An aspartate lies among the hydrophobic side chains of the substrate pocket of dihydrofolate reductase, a negative charge in otherwise oily surroundings. The enzyme, here from Opitutaceae, is the target of a 90-residue helical minibinder. Every structure and every effect on binding described below is a computed prediction, not a measurement.

Target sequence: MPHPIELIVACAENRIIGRAGRLPFDIPEDKQWFHDQTANHTVVLGRICYETWPHVRADGRQPVVITSDRSLARPGVLVAANVPEALALAQKLPGRLLVCGGQRIYEETLPLADRLILTQVHAPVEGDTWFPEWRHLSWRETWKREGADRNFRYTFSVLERVR

Starting binder: SEEDERLLRRYRRLYLRTLREGVRRGEPYRKVRDFFIEHGENFTFDQKLKLYEFAERKYREIMRRYGLEDPEEIEEALIDLSNILLGRPH

Predicted complex (target, then binder):
């Protein structure tokens, strides 16, 4: 049985996911959520996301990095030249398959997604990278939880693709 | 556990020395960033949360004490440092 292709993302009301190469908000509950979803599983990500996530290999994660630079391959880090190759590699691994960004990788994988693990931050934020519009695709929300902290209100959702 | 607490106490002390050295050299953000990159793999996620709560508070205290950055710059640095230690790529 193939692993569902899952996208995990935290995006602002205006779909911003990043500003100058980093997440533009700090939400402790979202960091816990992201850890809980990704620990001991396969994470598929672009090179920039890999380079900005120094502890990607912690907590039992297996990275599959999308890049033309094969020299990044080493014990504990798999490399693929493109999205189809990365997904094929990740399908051979025992854990869940979670796509962790960035913008270009989300754009290429969203049409293929079986599940969206979504944190919606209920405020617009300034930034320079986006999650693609997803609402035009057919989703069924199977789980959600509301949250808030001093700075933000947010919702965690699991959306299953309806095909 | 008692071993986990001992490890946290040791790294909290090392963090403070690192931050103060960064202040003396005029590069507190870079020194703390490098500290998190170097040592973050030594911790479970729960230990990282405890370390970051301490580190964030001390960063604000020391930066305020020495008058080194305006409040907006401090908060931007802390967002980046939290993402480095706790791991949340965009």
């Amino acid at each position: 049985m193939p692993h569902p292709i899952e996208l995990i993302v935290a995006c602002a009301e205006n779909r911003i996911i990043g500003r100058a190469g980093r997440l533009p908000f700090d939400i402790p509950e979202d960091k816990q959520w992201f850890h809980d979803q990704t620990a001991n599983h396969t994470v598929v990500l672009g090179r920039i996301c890999y380079e900005t996530w120094p502890h990607v290999r912690a907590d039992g994660r297996q990275p599959v990095v999308i890049t033309s630079d094969r020299s990044l391959a080493r014990p504990g880090v798999l490399v693929a030249a493109n999205v189809p190759e990365a997904l094929a590699l990740a399908q051979k691994l025992p854990g869940r398959l979670l796509v962790c960004g960035g913008q270009r990788i989300y754009e290429e994988t969203l049409p293929l997604a079986d599940r969206l693990i979504l944190t919606q931050v209920h405020a617009p934020v300034e930034g320079d990278t986006w999650f693609p519009e997803w609402r035009h695709l057919s989703w069924r929300e199977t789980w959600k939880r509301e949250g808030a902290d001093r700075n933000f209100r947010y919702t965690f959702s699991v959306l299953e693709r309806v095909r | 556990s008692e071993e986990d607490e001992r490890l946290l106490r040791r790294y909290r002390r090392l963090y403070l020395r690192t931050l103060r050295e960064g202040v003396r050299r005029g590069e507190p953000y870079r020194k703390v960033r490098d500290f998190f990159i170097e040592h973050g793999e030594n911790f479970t996620f729960d230990q990282k949360l405890k370390l970051y709560e301490f580190a964030e508070r001390k960063y604000r205290e020391i930066m305020r004490r020495y008058g080194l950055e305006d409040p907006e710059e401090i908060e931007e640095a802390l967002i980046d440092l939290s993402n480095i230690l706790l791991g949340r790529p965009h």

The binder reaches the pocket with its C-terminal loop. Its Arg88 forms a salt bridge with that aspartate, Asp30, while its Pro89 rests against the target's Phe34, Cys49 and Trp53. Binder helices 2, 3 and 4 meet the surrounding surface. Each round alters the best design so far, called the reference, and is judged against it.

In the first round, L49T, E76T, N83Q and P89I together are a large predicted loss for binding. Binder Leu49 and Glu76 only graze the target, but Asn83 in helix 4 hydrogen-bonds to target Lys31 and the Leu23 backbone, and Pro89 sits in the pocket. A longer amide may misplace those bonds, and isoleucine lacks the ring that restrains a proline backbone. The variant cannot be placed reliably on the target, however, and no single substitution can be blamed.

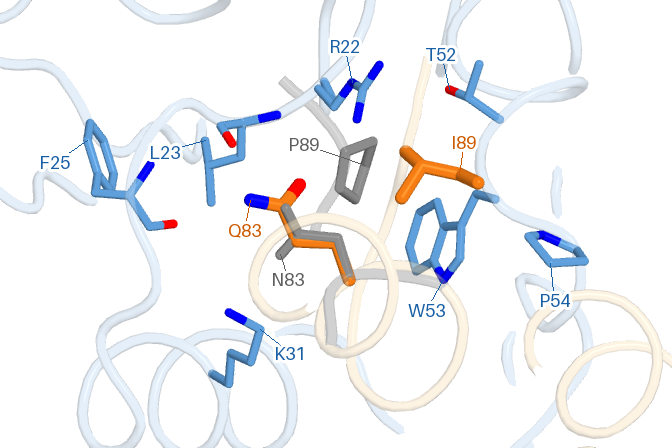
P89I and N83Q laid onto the earlier design's pose near target Leu23, Lys31 and Trp53, with old side chains gray, new ones orange and target residues blue. Here and below, any dashes link polar atoms that lie close in one sampled model; a bond that most other predictions lack is treated as absent in the text.

Once F45Y, D80K, L86F and H90F are introduced, the design becomes a far weaker binder in the model. Binder position 45 loses its contact with target Lys31, and Lys80 leaves target Arg22, plausibly through charge repulsion. The new phenylalanines keep their predecessors' neighbors, and salt bridges appear elsewhere, but the hydrogen bonds from binder Ser82 and Asn83 disappear. The added contacts apparently do not compensate, and the starting design remains the reference.

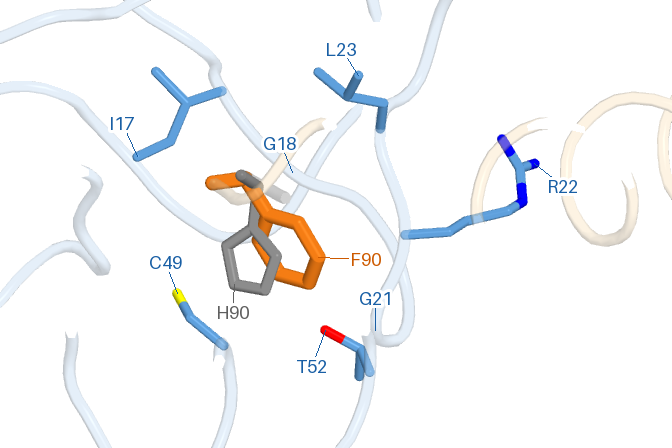
H90F beside target Ile17, Gly18, Gly21 and Arg22.

Applied to the reference, I79R is predicted to favor binding. The isoleucine in binder helix 4 only brushes a target loop, whereas arginine lies against that loop's Phe25 and Asp26. A long, positive side chain probably suits this acidic spot, although it forms no salt bridge there. Elsewhere, binder Glu41 pairs with target Arg57, and binder Asn83 gives up its bond to the Leu23 backbone. The substitution is carried forward.

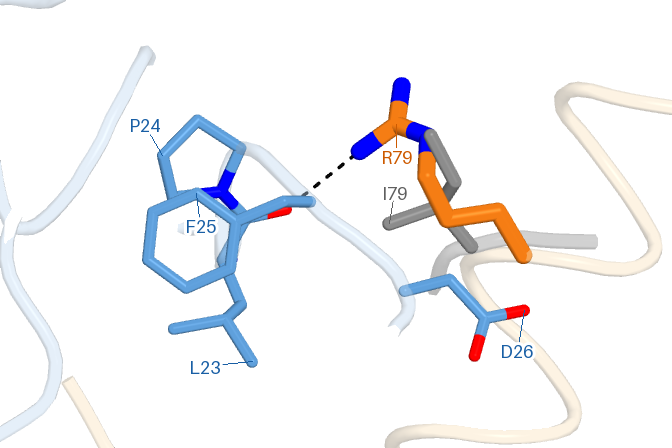
I79R beside target Leu23, Phe25 and Asp26.

G40A is a computed gain for binding. Glycine in binder helix 2 scarcely reaches target His55, but the methyl group of alanine brings the residue against both Pro54 and His55. It likely fills a small gap, and alanine also favors a helix more than glycine does. Target His55 changes hydrogen-bond partners, leaving the backbone of binder Phe36 for Lys48 and the backbone of Gly87. Ala40 joins Arg79 in the reference.

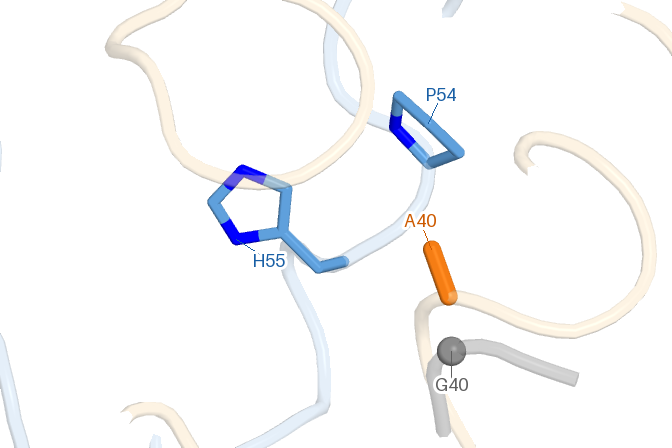
G40A beside target Pro54 and His55.

Once G87Q is introduced, predicted binding becomes far weaker. Binder Gly87 begins the terminal loop and bonds through its backbone to target His55. Glycine can adopt backbone angles that are costly for other residues, so glutamine may distort the approach to the pocket or simply lack room. No dependable bound arrangement emerges to distinguish these explanations, and glycine stays.

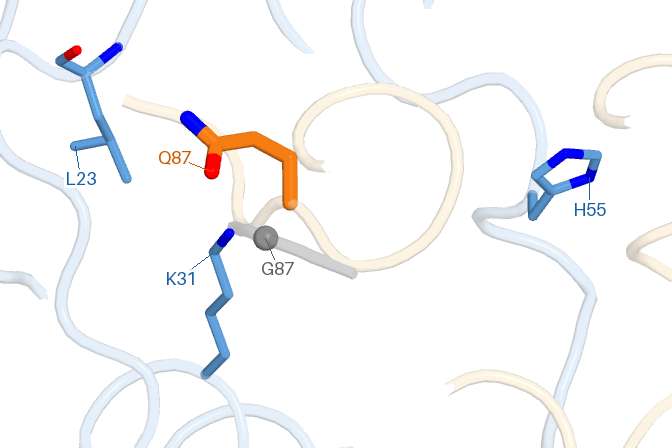
G87Q with target Leu23, Lys31 and His55.

Applied to the reference, H90Q is about binding-neutral in the prediction. By this stage the binder's terminal histidine hydrogen-bonds to the backbone of target Gly21, Arg22 and Leu23. Glutamine lies along target Gly18, Gly21 and Arg22, bonds to Thr129, and uses its own backbone to bond to Thr52. One set of polar contacts seems to replace another of similar worth, and the reference is unchanged.

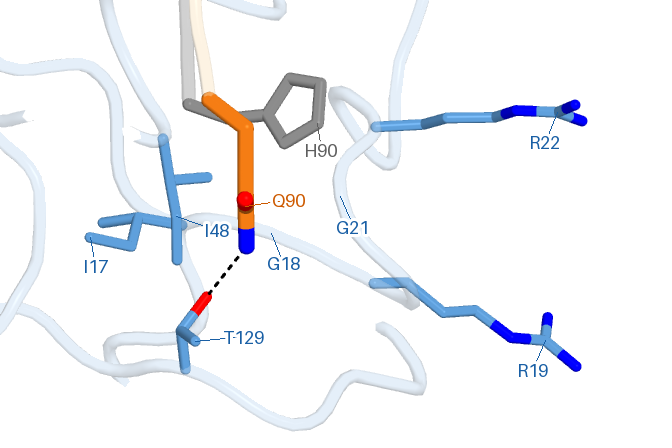
H90Q among target Gly18, Gly21, Arg22 and Thr129.

L86T is a predicted loss for binding. Leucine at the end of binder helix 4 leans on target Lys31, a residue whose long hydrocarbon stem offers a nonpolar surface despite its charged tip. The shorter threonine hardly reaches it. Binder Asn83 also loses a bond to the target's Phe25 backbone, and Arg88 loses contact with target Val9, suggesting that leucine helps seat its neighbors. Leu86 is retained.

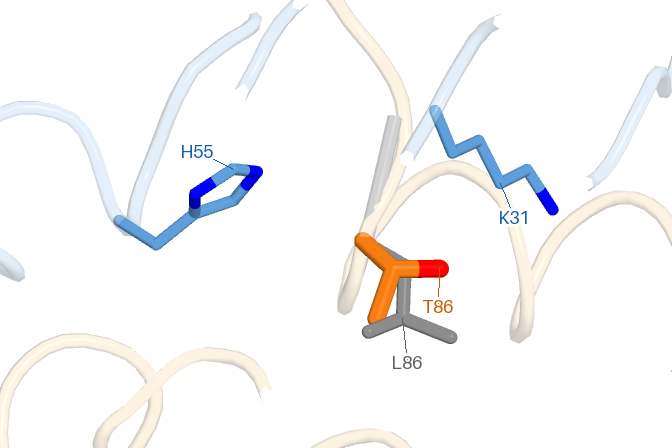
L86T beside target Lys31 and His55.

With F45R, L49E, R79N and P89M in place, the design is expected to bind far more weakly. The round removes the binder's aromatic contact with target Lys31, Gln32 and His35, shortens the arginine beside target Asp26, and replaces the pocket proline with a flexible chain. It also puts a charge at binder position 49, on the fringe of the interface. Several of these changes could be harmful, but the model finds no trustworthy complex and their effects cannot be separated. None is kept.

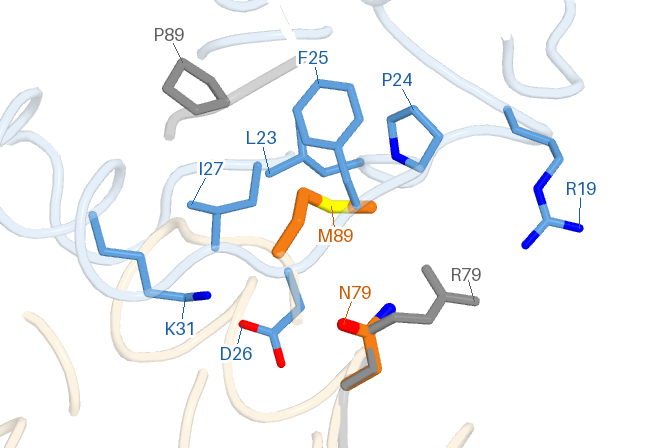
P89M and R79N laid onto the earlier design's pose, with target Leu23, Phe25 and Asp26.

On its own, F45Y leaves computed binding about where it stands in the reference. Tyrosine in binder helix 3 preserves the packing against target Lys31, Gln32 and His35 and the backbone bond to Asp59. It adds a hydrogen bond to the Gln32 backbone, which may only repay the cost of taking the hydroxyl out of water. Either ring appears to serve, and Phe45 stays.

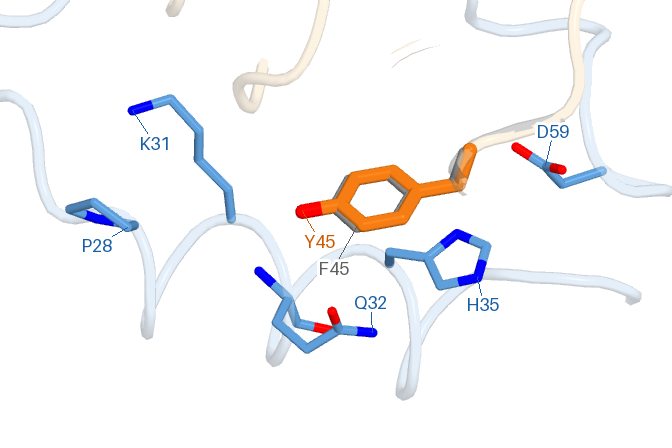
F45Y against target Lys31, Gln32, His35 and Asp59.

T44Q, E76L, S82N and R88N are together a large loss for modelled binding. Binder Thr44 and Glu76 are peripheral, while Ser82 now hydrogen-bonds to target Lys31. Arg88 extends past target Val9, Ala10, Leu23 and Phe34 to pair with Asp30, and asparagine has neither the length nor the charge to do the same. R88N is thus the natural suspect, though it is not tested alone and the variant's position on the target is uncertain. The reference stands.

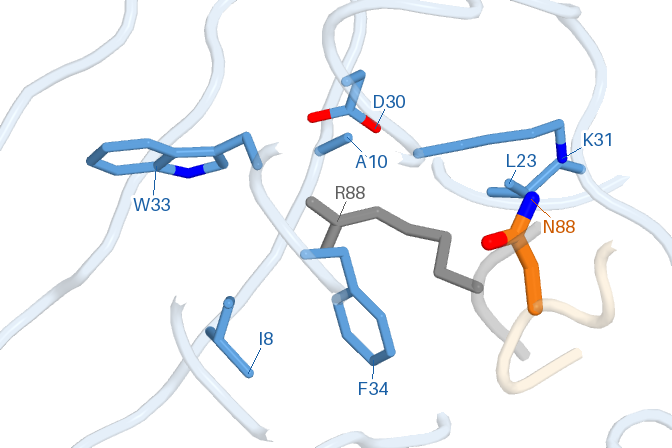
R88N with target Ala10, Leu23, Asp30 and Phe34.

Once I84F is introduced, the design is predicted to become a weaker binder. Isoleucine in binder helix 4 lightly touches target Pro54 and His55, and phenylalanine makes fuller contact with Pro54. Yet binder Ile37 and Ala40 both lose that proline, and binder Lys48 loses its bond to His55. The larger ring seems to win its contact by displacing its neighbors, and it is not adopted.

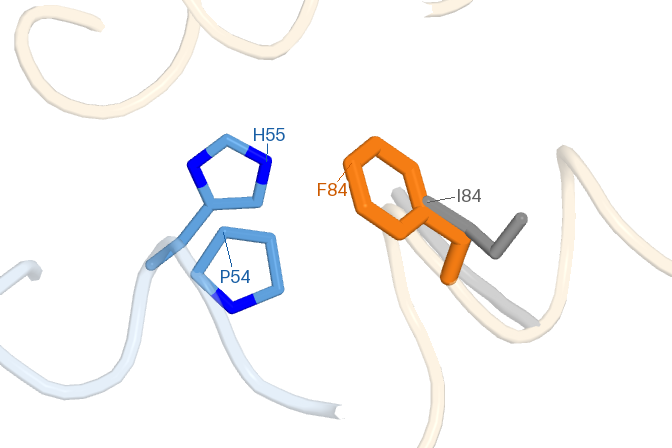
I84F beside target Pro54 and His55.

Applied to the reference, E41K strongly disfavors binding in the computation. Glutamate in binder helix 2 forms salt bridges with target Arg57 and Arg74, whereas lysine finds no lasting partner. Binder Ala40 also parts from target Pro54 and His55, and the backbone bond from binder Phe45 to target Asp59 is lost. Reversing the charge beside these arginines probably loosens this whole side of the interface. Glu41 remains.

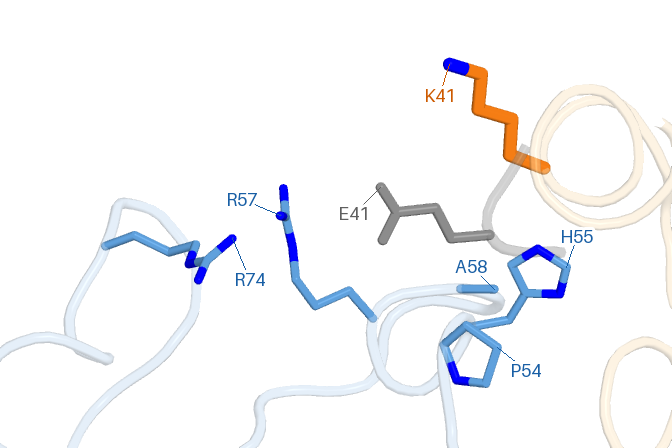
E41K near target Pro54, His55, Arg57 and Arg74.

The combination of T18V, Y52F, L85F and H90Q is a predicted gain for binding. Binder positions 18 and 52 have no persistent target contact before or after, and position 85 only skims target His55 in either form. Gln90 again bonds to target Thr52 and Thr129, as it does when it is neutral alone, and binder Lys48 loses its bond to His55. The contacts therefore do not explain the gain. Better packing within the binder is possible, but no substitution can take individual credit. All four enter the reference.

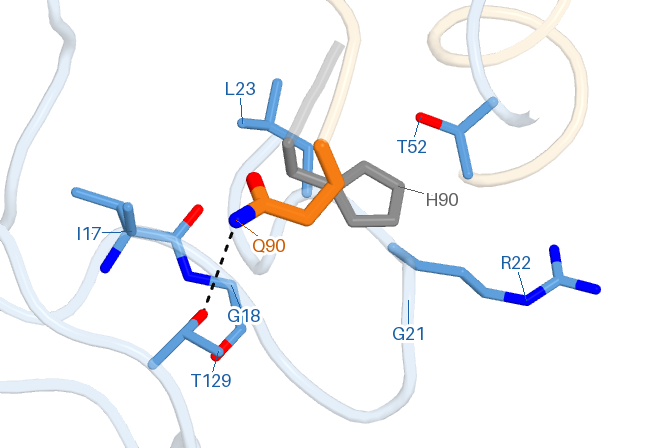
H90Q with target Gly18, Gly21, Thr52 and Thr129.

Once F45Y, S82N, I84V and Q90K are introduced, modelled binding becomes much weaker. Binder Lys90 still lies along the target loop around Gly21 but lacks glutamine's bonds to Thr52 and Thr129. Binder Asn82 gains a bond to target Lys31, while Tyr45 and Leu86 lose their packing on it, and Val84 remains marginal. Binder Asn83 also lets go of target Leu23 and Phe25. Since F45Y alone is neutral in an earlier reference, the cause probably lies in the other substitutions or in their combination. The set is discarded.

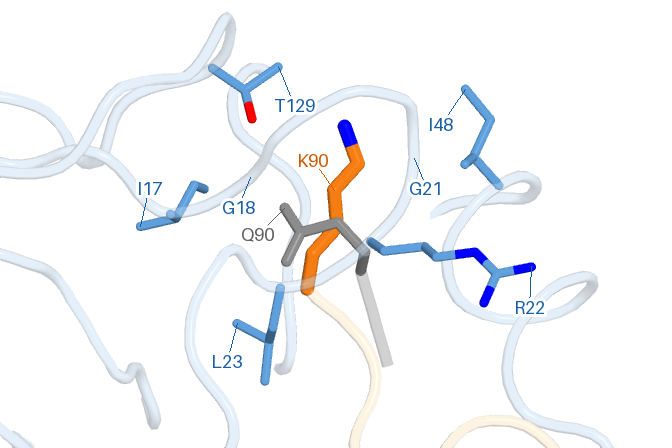
Q90K among target Gly18, Gly21, Arg22, Leu23 and Thr129.

Applied to the reference, P89Y is predicted to disfavor binding heavily. Proline fits against target Phe34, Cys49 and Trp53, but tyrosine lies instead by Gly21, Arg22, Ile48 and Thr52. Its binder neighbors shift too, Arg88 losing target Ala10 and Gln90 losing target Gly18 and Gly21. Tyrosine may be too large for the proline's niche, or the loop may need proline's rigidity. Both readings are compatible with the mixed rounds that place isoleucine or methionine here. Pro89 is kept.

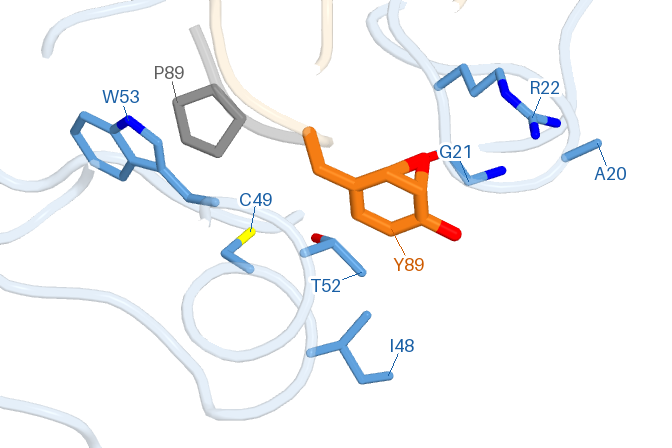
P89Y among target Gly21, Arg22, Ile48, Cys49, Thr52 and Trp53.

The best design overall carries T18V, G40A, Y52F, I79R, L85F and H90Q. It is predicted to bind far better than the starting design, and its interface is modelled with confidence.

Final binder: SEEDERLLRRYRRLYLRVLREGVRRGEPYRKVRDFFIEHAENFTFDQKLKLFEFAERKYREIMRRYGLEDPEEIEEALRDLSNIFLGRPQ

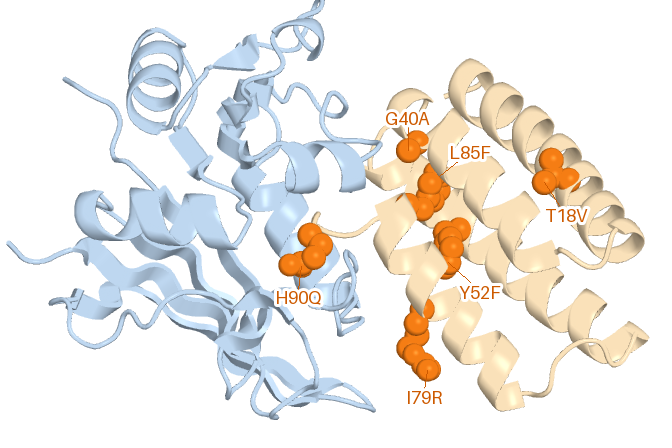
The whole final complex, with the target pale blue, the binder pale orange and the side chains that differ from the start as orange spheres.

The predictions favor a binder that enters the pocket with a closely fitted loop: glycine at 87 for the approach, arginine at 88 to reach target Asp30, and proline at 89 against target Phe34, Cys49 and Trp53. The evidence for Arg88 rests on its contacts and a mixed round, whereas single substitutions support Gly87 and Pro89. Position 90 accepts either histidine or glutamine as a hydrogen-bonding side chain.

Around the pocket, the favored binder has an acid at 41 facing target Arg57, arginine at 79 beside target Asp26, and a small alanine at 40 against target Pro54 and His55. Target Lys31 is best met by an aromatic ring at 45, leucine at 86 and the amide of Asn83. Val18, Phe52 and Phe85 are supported only as a group, alongside Gln90. The changes to avoid are a positive charge at 41, a short polar residue at 86, and added bulk at 84, 87 or 89, where a larger side chain appears to disturb more than it contributes.